The surface that the binder covers is a mostly greasy patch edged with positive charge. It belongs to NleG, an effector protein of Escherichia coli, and it is built from loops, a stretch of helix and a little strand. The binder is a nanobody, a single antibody domain that reaches its target mainly through three loops, CDR1 to CDR3. Every structure and every binding outcome here is computed from modelled complexes of the two proteins, not measured.

Target sequence: MLRNRILSALPGMGGRNSLQEKISECAFTVDIEKLQCPITLEQPEKGIFVKNSDGSDVCTLFDAAAFSRLTGEDLPHPLTREPITSSMIVSQEQCIYDQAKGNFVIK

Starting binder sequence: QVQLQESGGGLVEAGGSLRLSCLGSGLGEQFPVMGWFRQAPGKEREFVASIMWSGRFTNYADSVKGRFTISRDNAKNTVYLQMSSLKPEDTAVYYCAGINANQPKVWGQGTQVTVSS

Residues are counted sequentially along each chain. On the target, Pro38, Ile39, Leu41, Leu70, Leu75, Pro78 and Leu79 supply the greasy surface, while Arg69 and Arg81 supply the charge. In the starting model, the binder's Phe57 (CDR2) sits among Ile39, Arg69, Leu70, Glu73 and Leu75. Val33 (CDR1) and Ile99 (CDR3) cover Pro38 and Leu41, and Asn59 and Ser50 (both CDR2) form hydrogen bonds at Ile39. Each variant below is compared with the parent, the best design so far.

## Variant 1: Phe57 to Gln

What would you expect if Phe57 to Gln were applied to the binder and then tested against the target? In the parent, this CDR2 ring presses against the target's Ile39, Arg69, Leu70, Glu73 and Leu75.

Result: Expect weaker binding, likely. The parent stays. The model gives no trustworthy placement for Gln57, so its contacts cannot be read. A plausible reason is that a polar, non-aromatic chain is a poor substitute for a ring on so greasy a surface.

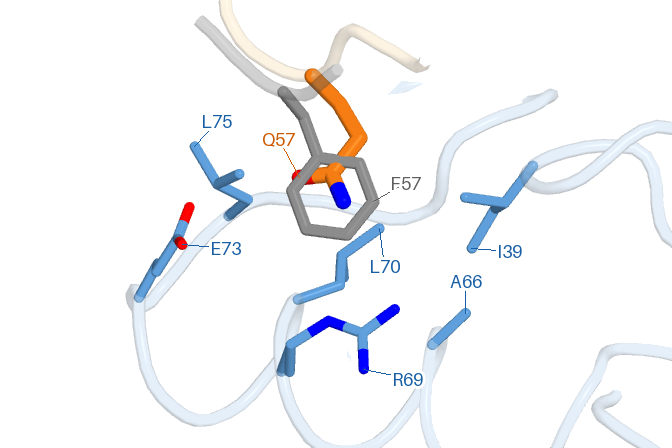
Phe57 to Gln, with the old side chain gray, the new one orange and the target's residues, among them Ile39, Arg69, Leu70 and Leu75, blue. In every panel, a dashed line is a polar contact in that particular model; the text follows the consensus of the predictions, so the two can differ.

## Variant 2: Pro32 to Gln, Trp53 to Glu, Asn59 to Val, Ile99 to Phe

Tell me what these four changes together do to affinity for the target. In the parent, Pro32 (CDR1) rests on the target's Leu79 and Trp53 (CDR2) on Arg81. Asn59 hydrogen-bonds to Arg69 and to the backbone of Ile39, and Ile99 covers Pro38 and Leu41.

Result: They are predicted to leave it about unchanged, so the parent stays. Gln32 still meets Leu79, and Phe99 keeps its two contacts and adds Gln36. Glu53 and Val59 hardly reach the target. The binder's Lys105 gains a hydrogen bond to the backbone of Leu41, while Gly28 loses its bond to Arg81. Gains and losses may roughly cancel, but the four changes cannot be separated.

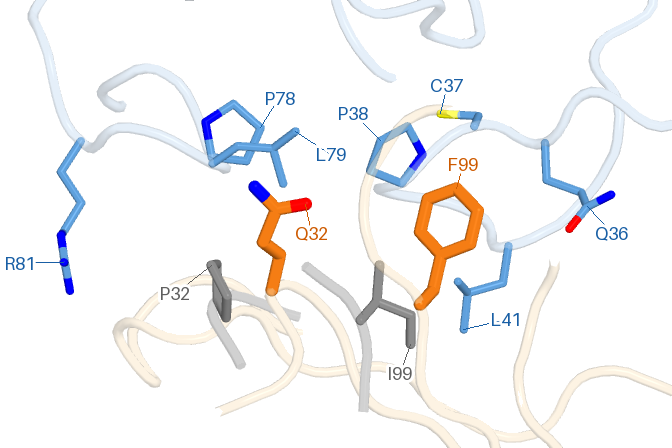
Ile99 to Phe and Pro32 to Gln, near the target's Gln36, Pro38, Leu41 and Leu79.

## Variant 3: Gly28 to Ser, Trp53 to Thr, Asn59 to Gly, Ile99 to Val

Is this variant a poorer binder of the target than the parent? Gly28 (CDR1) offers a backbone hydrogen bond to the target's Arg81, which Trp53 also covers. Asn59 bonds to Arg69 and the Ile39 backbone, and Ile99 lies on Pro38 and Leu41.

Result: Yes, a poorer binder, by prediction, and the parent stays. None of the four new residues is placed reliably. Three of the changes shorten a side chain that was touching the target, so lost contact is a reasonable suspicion, though no single change can be blamed.

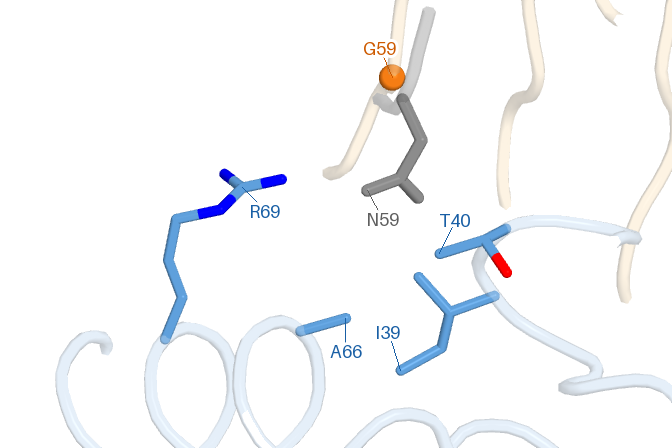
Asn59 to Gly, near the target's Ile39, Thr40, Ala66 and Arg69.

## Variant 4: Pro32 to Asn, Val33 to Tyr, Thr58 to Arg, Ile99 to Ser

Is the effect of these four changes on affinity positive, negative or null? Pro32 meets the target's Leu79, while Val33 and Ile99 both cover Pro38 and Leu41. Thr58 (CDR2) bonds to Arg69 through its backbone.

Result: Negative, by prediction; the parent stays. Again the model settles on no dependable arrangement. Serine gives up greasy surface at position 99, and Arg58 brings positive charge towards Arg69. Either could contribute, but the variant does not show which matters.

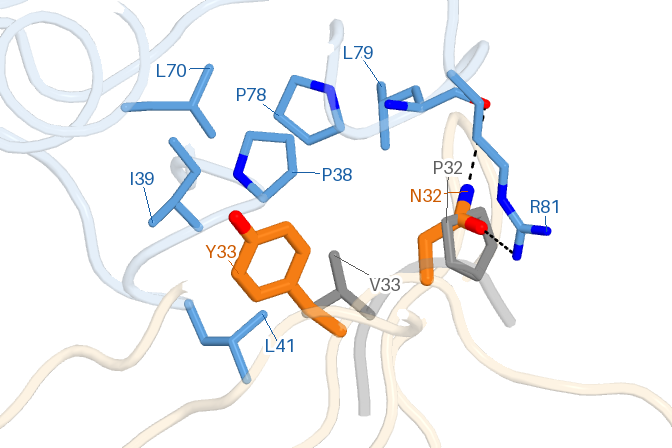
Val33 to Tyr and Pro32 to Asn, near the target's Pro38, Leu41, Pro78 and Leu79.

## Variant 5: Pro32 to Ala

If we make Pro32 to Ala alone, do we lose affinity? The proline's one contact is with the target's Leu79.

Result: No, affinity is kept, at least in the prediction, and the parent stays. Ala32 still touches Leu79, although the Gly28 backbone bond to Arg81 disappears. A small nonpolar residue seems to be enough here.

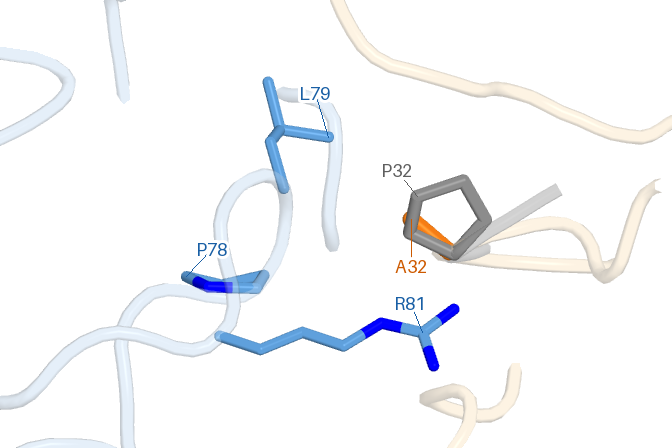
Pro32 to Ala, near the target's Pro78, Leu79 and Arg81.

## Variant 6: Phe31 to Leu, Pro32 to Ala, Val33 to Thr, Met52 to Val

What would you expect if these four changes were applied together and then tested against the target? Phe31 (CDR1) has no lasting contact. Pro32 meets the target's Leu79, Val33 covers Pro38 and Leu41, and Met52 (CDR2) touches Leu70 and Pro78.

Result: Expect stronger binding, probably. This variant becomes the parent, carrying all four changes. Thr33 still covers Pro38 and Leu41, adds Ile39, and hydrogen-bonds to the backbone of Pro38. Val52 only grazes Pro78, and Asn59 loses its bond at Ile39 but keeps the one to Arg69. Threonine's mix of greasy and polar character may help, but the gain belongs to the set. Pro32 to Ala made no clear difference alone.

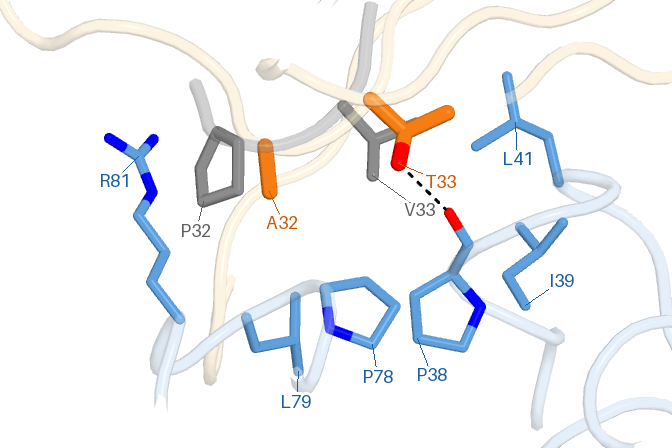
Val33 to Thr and Pro32 to Ala, near the target's Pro38, Ile39, Leu41 and Leu79.

## Variant 7: Asn59 to Asp

Tell me what Asn59 to Asp does to affinity for the target. In the new parent, Asn59 hydrogen-bonds to the target's Arg69.

Result: It lowers it, according to the prediction, so the parent stays. Asp59 does form a salt bridge with Arg69, which would ordinarily look attractive. Elsewhere, the binder's Lys105 trades its hydrogen bond to Gln36 for contact with Leu41. These contacts do not clearly explain the loss.

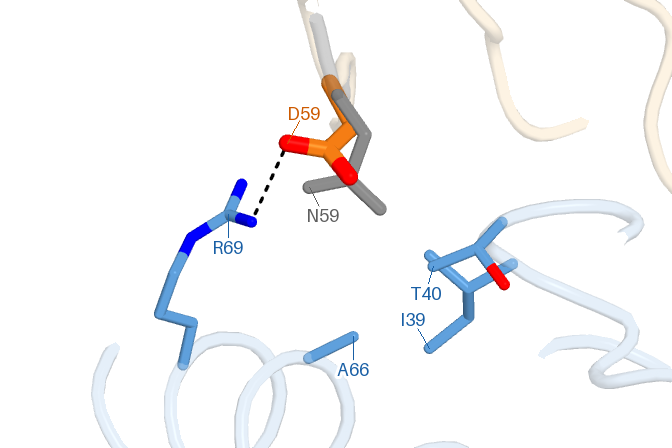
Asn59 to Asp, near the target's Ile39, Thr40, Ala66 and Arg69.

## Variant 8: Ala32 to Val

Is the Ala32 to Val variant a poorer binder of the target than the parent? Ala32 touches only the target's Leu79.

Result: No, an equivalent binder, as far as the prediction can tell; the parent stays. Val32 reaches Pro78 as well as Leu79, while the binder's Phe47 lets go of Thr40. The slightly larger side chain finds more surface, but with no visible benefit.

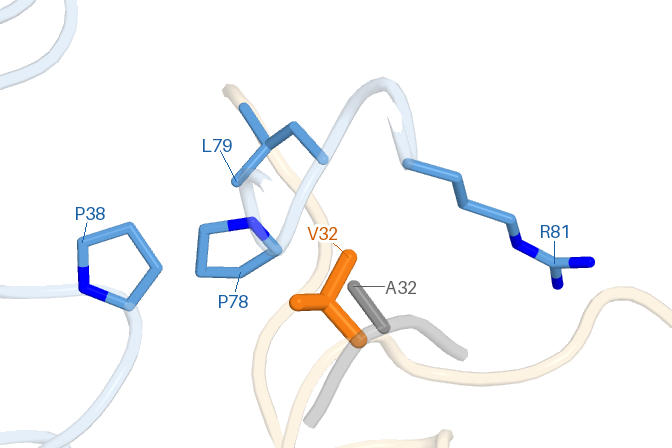
Ala32 to Val, near the target's Pro38, Pro78, Leu79 and Arg81.

## Variant 9: Ala32 to Phe, Thr33 to Tyr, Trp53 to Tyr, Asn59 to Gln

Is the effect of these four changes on affinity positive, negative or null? Ala32 touches the target's Leu79. Thr33 bonds to the Pro38 backbone and covers Pro38, Ile39 and Leu41. Trp53 bonds to the Pro78 backbone and lies on Pro78 and Arg81, and Asn59 bonds to Arg69.

Result: Negative, and by a large predicted margin; the parent stays. No new contact can be read with confidence. Two small CDR1 residues become bulky rings at once, so crowding is a fair guess, but the changes were not tested apart.

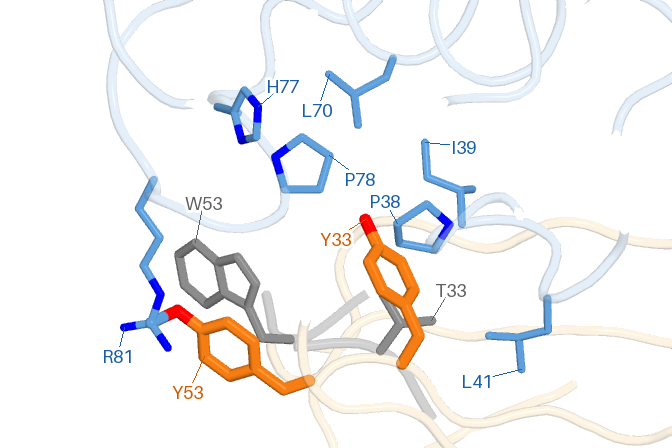
Thr33 to Tyr and Trp53 to Tyr, near the target's Pro38, Leu41, Pro78 and Arg81.

## Variant 10: Ala32 to Leu, Ser50 to Arg, Thr58 to Glu, Ile99 to Thr

If we make these four changes, do we lose affinity? Ala32 touches the target's Leu79, and Ser50 hydrogen-bonds to the backbone of Ile39. Thr58 bonds to Arg69 through its own backbone, and Ile99 covers Pro38 and Leu41.

Result: Yes, predicted affinity falls, and far. The parent stays. The new residues have no reliable placement. Arginine is much larger than serine and brings charge beside a greasy surface, which may be part of the trouble, but the blame remains shared.

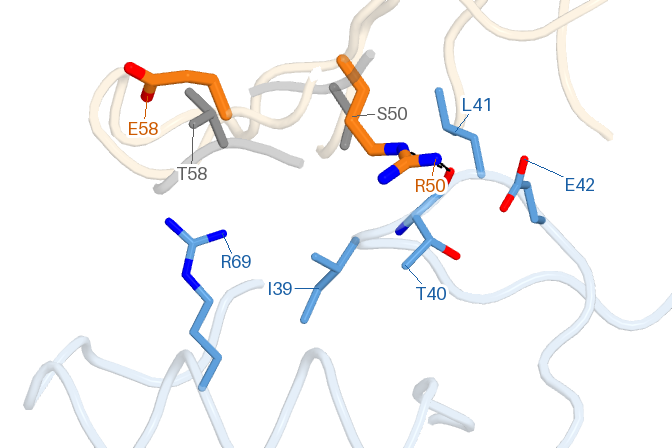
Ser50 to Arg and Thr58 to Glu, near the target's Ile39, Leu41, Glu42 and Arg69.

## Variant 11: Val52 to Thr

What would you expect if Val52 to Thr were applied to the binder and then tested against the target? Val52 makes only light contact with the target's Pro78.

Result: Expect weaker binding, likely; the parent stays. Thr52 brushes Ile39 instead. The binder's Arg56 gains contact with Leu75, but Gln30 loses its hydrogen bond to Arg81 and Phe47 its contact with Thr40. Valine's nonpolar side chain probably suits this greasy spot better than threonine's hydroxyl.

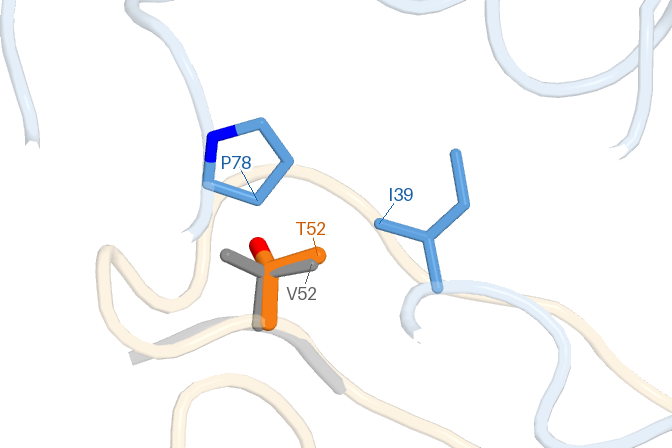
Val52 to Thr, near the target's Ile39 and Pro78.

## Variant 12: Arg56 to Ile

Tell me what Arg56 to Ile does to affinity for the target. Arg56 (CDR2) only skims Glu73 and Leu75 on the target.

Result: It is predicted to leave it about unchanged, and the parent stays. Ile56 settles more firmly against Leu75, greasy side chain to greasy side chain. The binder's Gln30 loses its bond to Arg81, which may offset that.

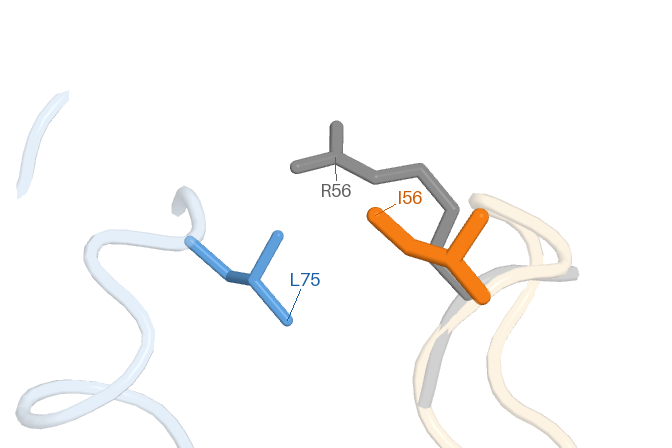
Arg56 to Ile, near the target's Leu75.

## Variant 13: Gly55 to Ser

Is the Gly55 to Ser variant a poorer binder of the target than the parent? Gly55 (CDR2) has no side chain and no lasting contact.

Result: No, it is a better binder, by prediction, and it becomes the parent. Ser55 now rests on Leu75. Its neighbours shift too: Val52 covers Ile39 and Ser54 meets Arg81, while Gln30, Ala32 and Trp53 lose their contacts. The added side chain probably helps by giving this part of CDR2 something to touch with.

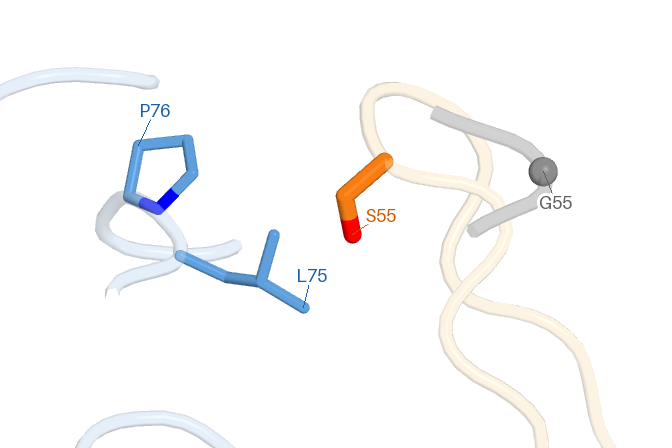
Gly55 to Ser, with the old binder laid onto the new pose, near the target's Leu75 and Pro76.

## Variant 14: Leu31 to Asp

Is the effect of Leu31 to Asp on affinity positive, negative or null? Leu31 (CDR1) hydrogen-bonds to the target's Arg81 through its backbone.

Result: Negative, by prediction; the parent stays. Asp31 makes a salt bridge with Arg81, and the binder's Thr33 gains contact with Ile39. Both look favorable, so the contacts leave the loss unexplained.

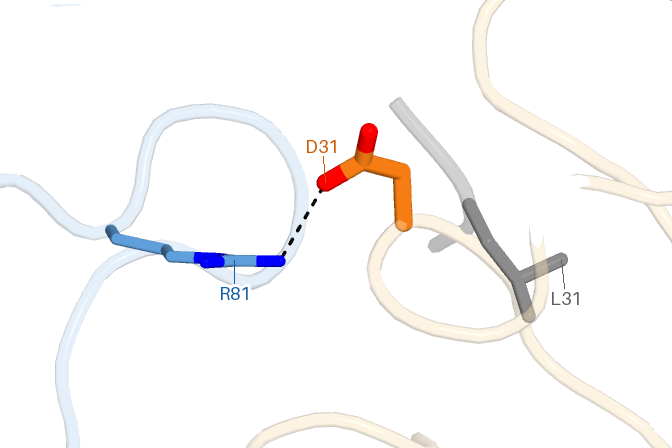
Leu31 to Asp, near the target's Arg81.

## Variant 15: Glu29 to Tyr, Leu31 to Ala, Ser50 to Asp, Asn59 to Val

If we make these four changes, do we lose affinity? Glu29 and Leu31 (both CDR1) each offer a backbone hydrogen bond to the target's Arg81. Ser50 bonds to the backbone of Ile39, and Asn59 to Arg69.

Result: Yes, predicted affinity falls by a large margin, and the parent stays. No dependable contacts remain to be read. Valine cannot replace asparagine's side-chain hydrogen bond, and aspartate puts a charge beside Leu41. Both are possible causes, neither isolated.

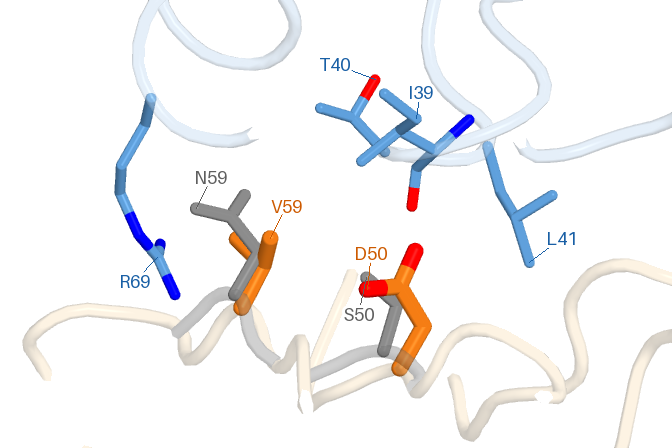
Ser50 to Asp and Asn59 to Val, near the target's Ile39, Thr40, Leu41 and Arg69.

## Variant 16: Trp53 to Ile

What would you expect if Trp53 to Ile were applied to the binder and then tested against the target? In the current parent, Trp53 no longer holds any lasting contact.

Result: Expect stronger binding, probably. This variant becomes the parent. Ile53 does not touch the target steadily either; the one recorded gain is that the binder's Ser50 now also rests on Leu41. That is thin evidence for a cause, so the reason stays open.

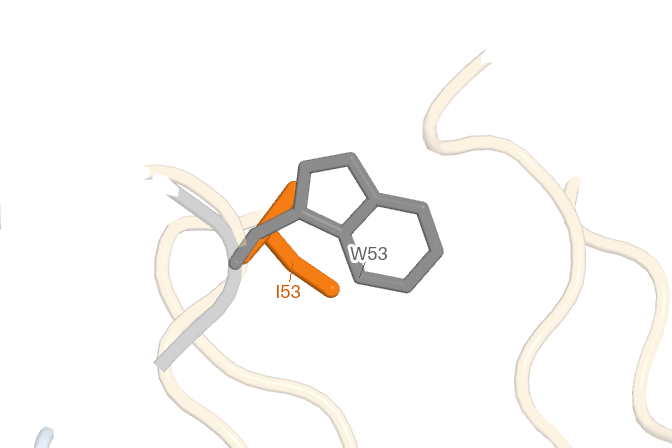
Trp53 to Ile, with no target residue close enough to be drawn.

## Variant 17: Glu29 to Ser

Tell me what Glu29 to Ser does to affinity for the target. In this parent, Glu29 has no lasting contact.

Result: It is predicted to leave it about unchanged, so the parent stays. Ser29 makes no steady contact either, which fits a position where losing a charge costs little.

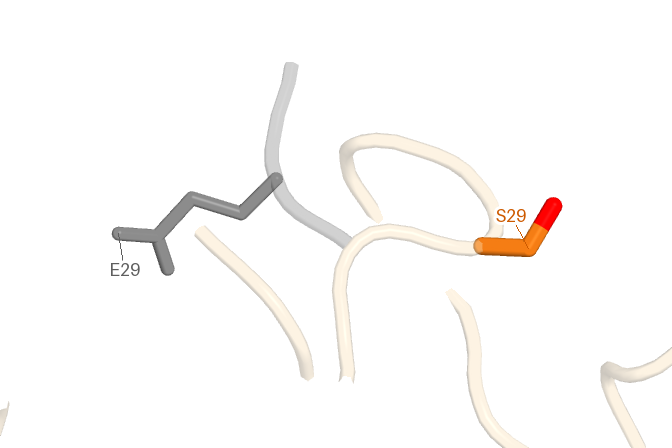
Glu29 to Ser, with the old binder laid onto the new pose and no target residue close enough to be drawn.

## The final design

The overall best is the variant with Trp53 to Ile. Relative to the start it carries Phe31 to Leu, Pro32 to Ala, Val33 to Thr, Met52 to Val, Trp53 to Ile and Gly55 to Ser, and it is predicted to bind far better.

Final binder sequence: QVQLQESGGGLVEAGGSLRLSCLGSGLGEQLATMGWFRQAPGKEREFVASIVISSRFTNYADSVKGRFTISRDNAKNTVYLQMSSLKPEDTAVYYCAGINANQPKVWGQGTQVTVSS

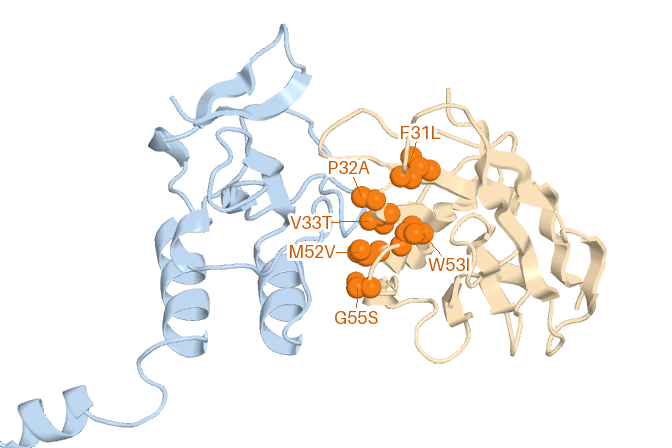
The whole final complex, with the target pale blue, the binder pale orange and the side chains that differ from the start shown as orange spheres.

## What this target wants from a binder

The predictions favor a greasy CDR2 core. Phe57 fills the space between the target's Ile39, Leu70 and Leu75, and glutamine there does worse. Position 52 favors valine over threonine, and serine at 55 beats glycine. Isoleucine at 53 beats tryptophan, though the contacts do not say why.

Around Pro38 and Leu41, a compact residue at 33 and a greasy one at 99 look best. Threonine at 33 came with an improvement, and tyrosine appeared only in losing sets. At 99, phenylalanine was tolerated within a neutral set, while valine, serine and threonine appeared only in losing ones. Small, uncharged Ser50 looks worth keeping, since both charged replacements sat in sets that fell far.

Asn59 is the safest choice opposite Arg69. Aspartate alone is predicted to be worse, and the other replacements, tried only in groups, never brought a gain. Positions 32, 56 and 29 tolerate some change, so they are less promising places to seek large gains.

Above all, be wary of adding acids just to pair with the target's arginines: Asp59 and Asp31 both formed salt bridges, and both are predicted to weaken binding. Avoid, too, swapping several contact residues at once, which often left no dependable model and never showed which change was at fault.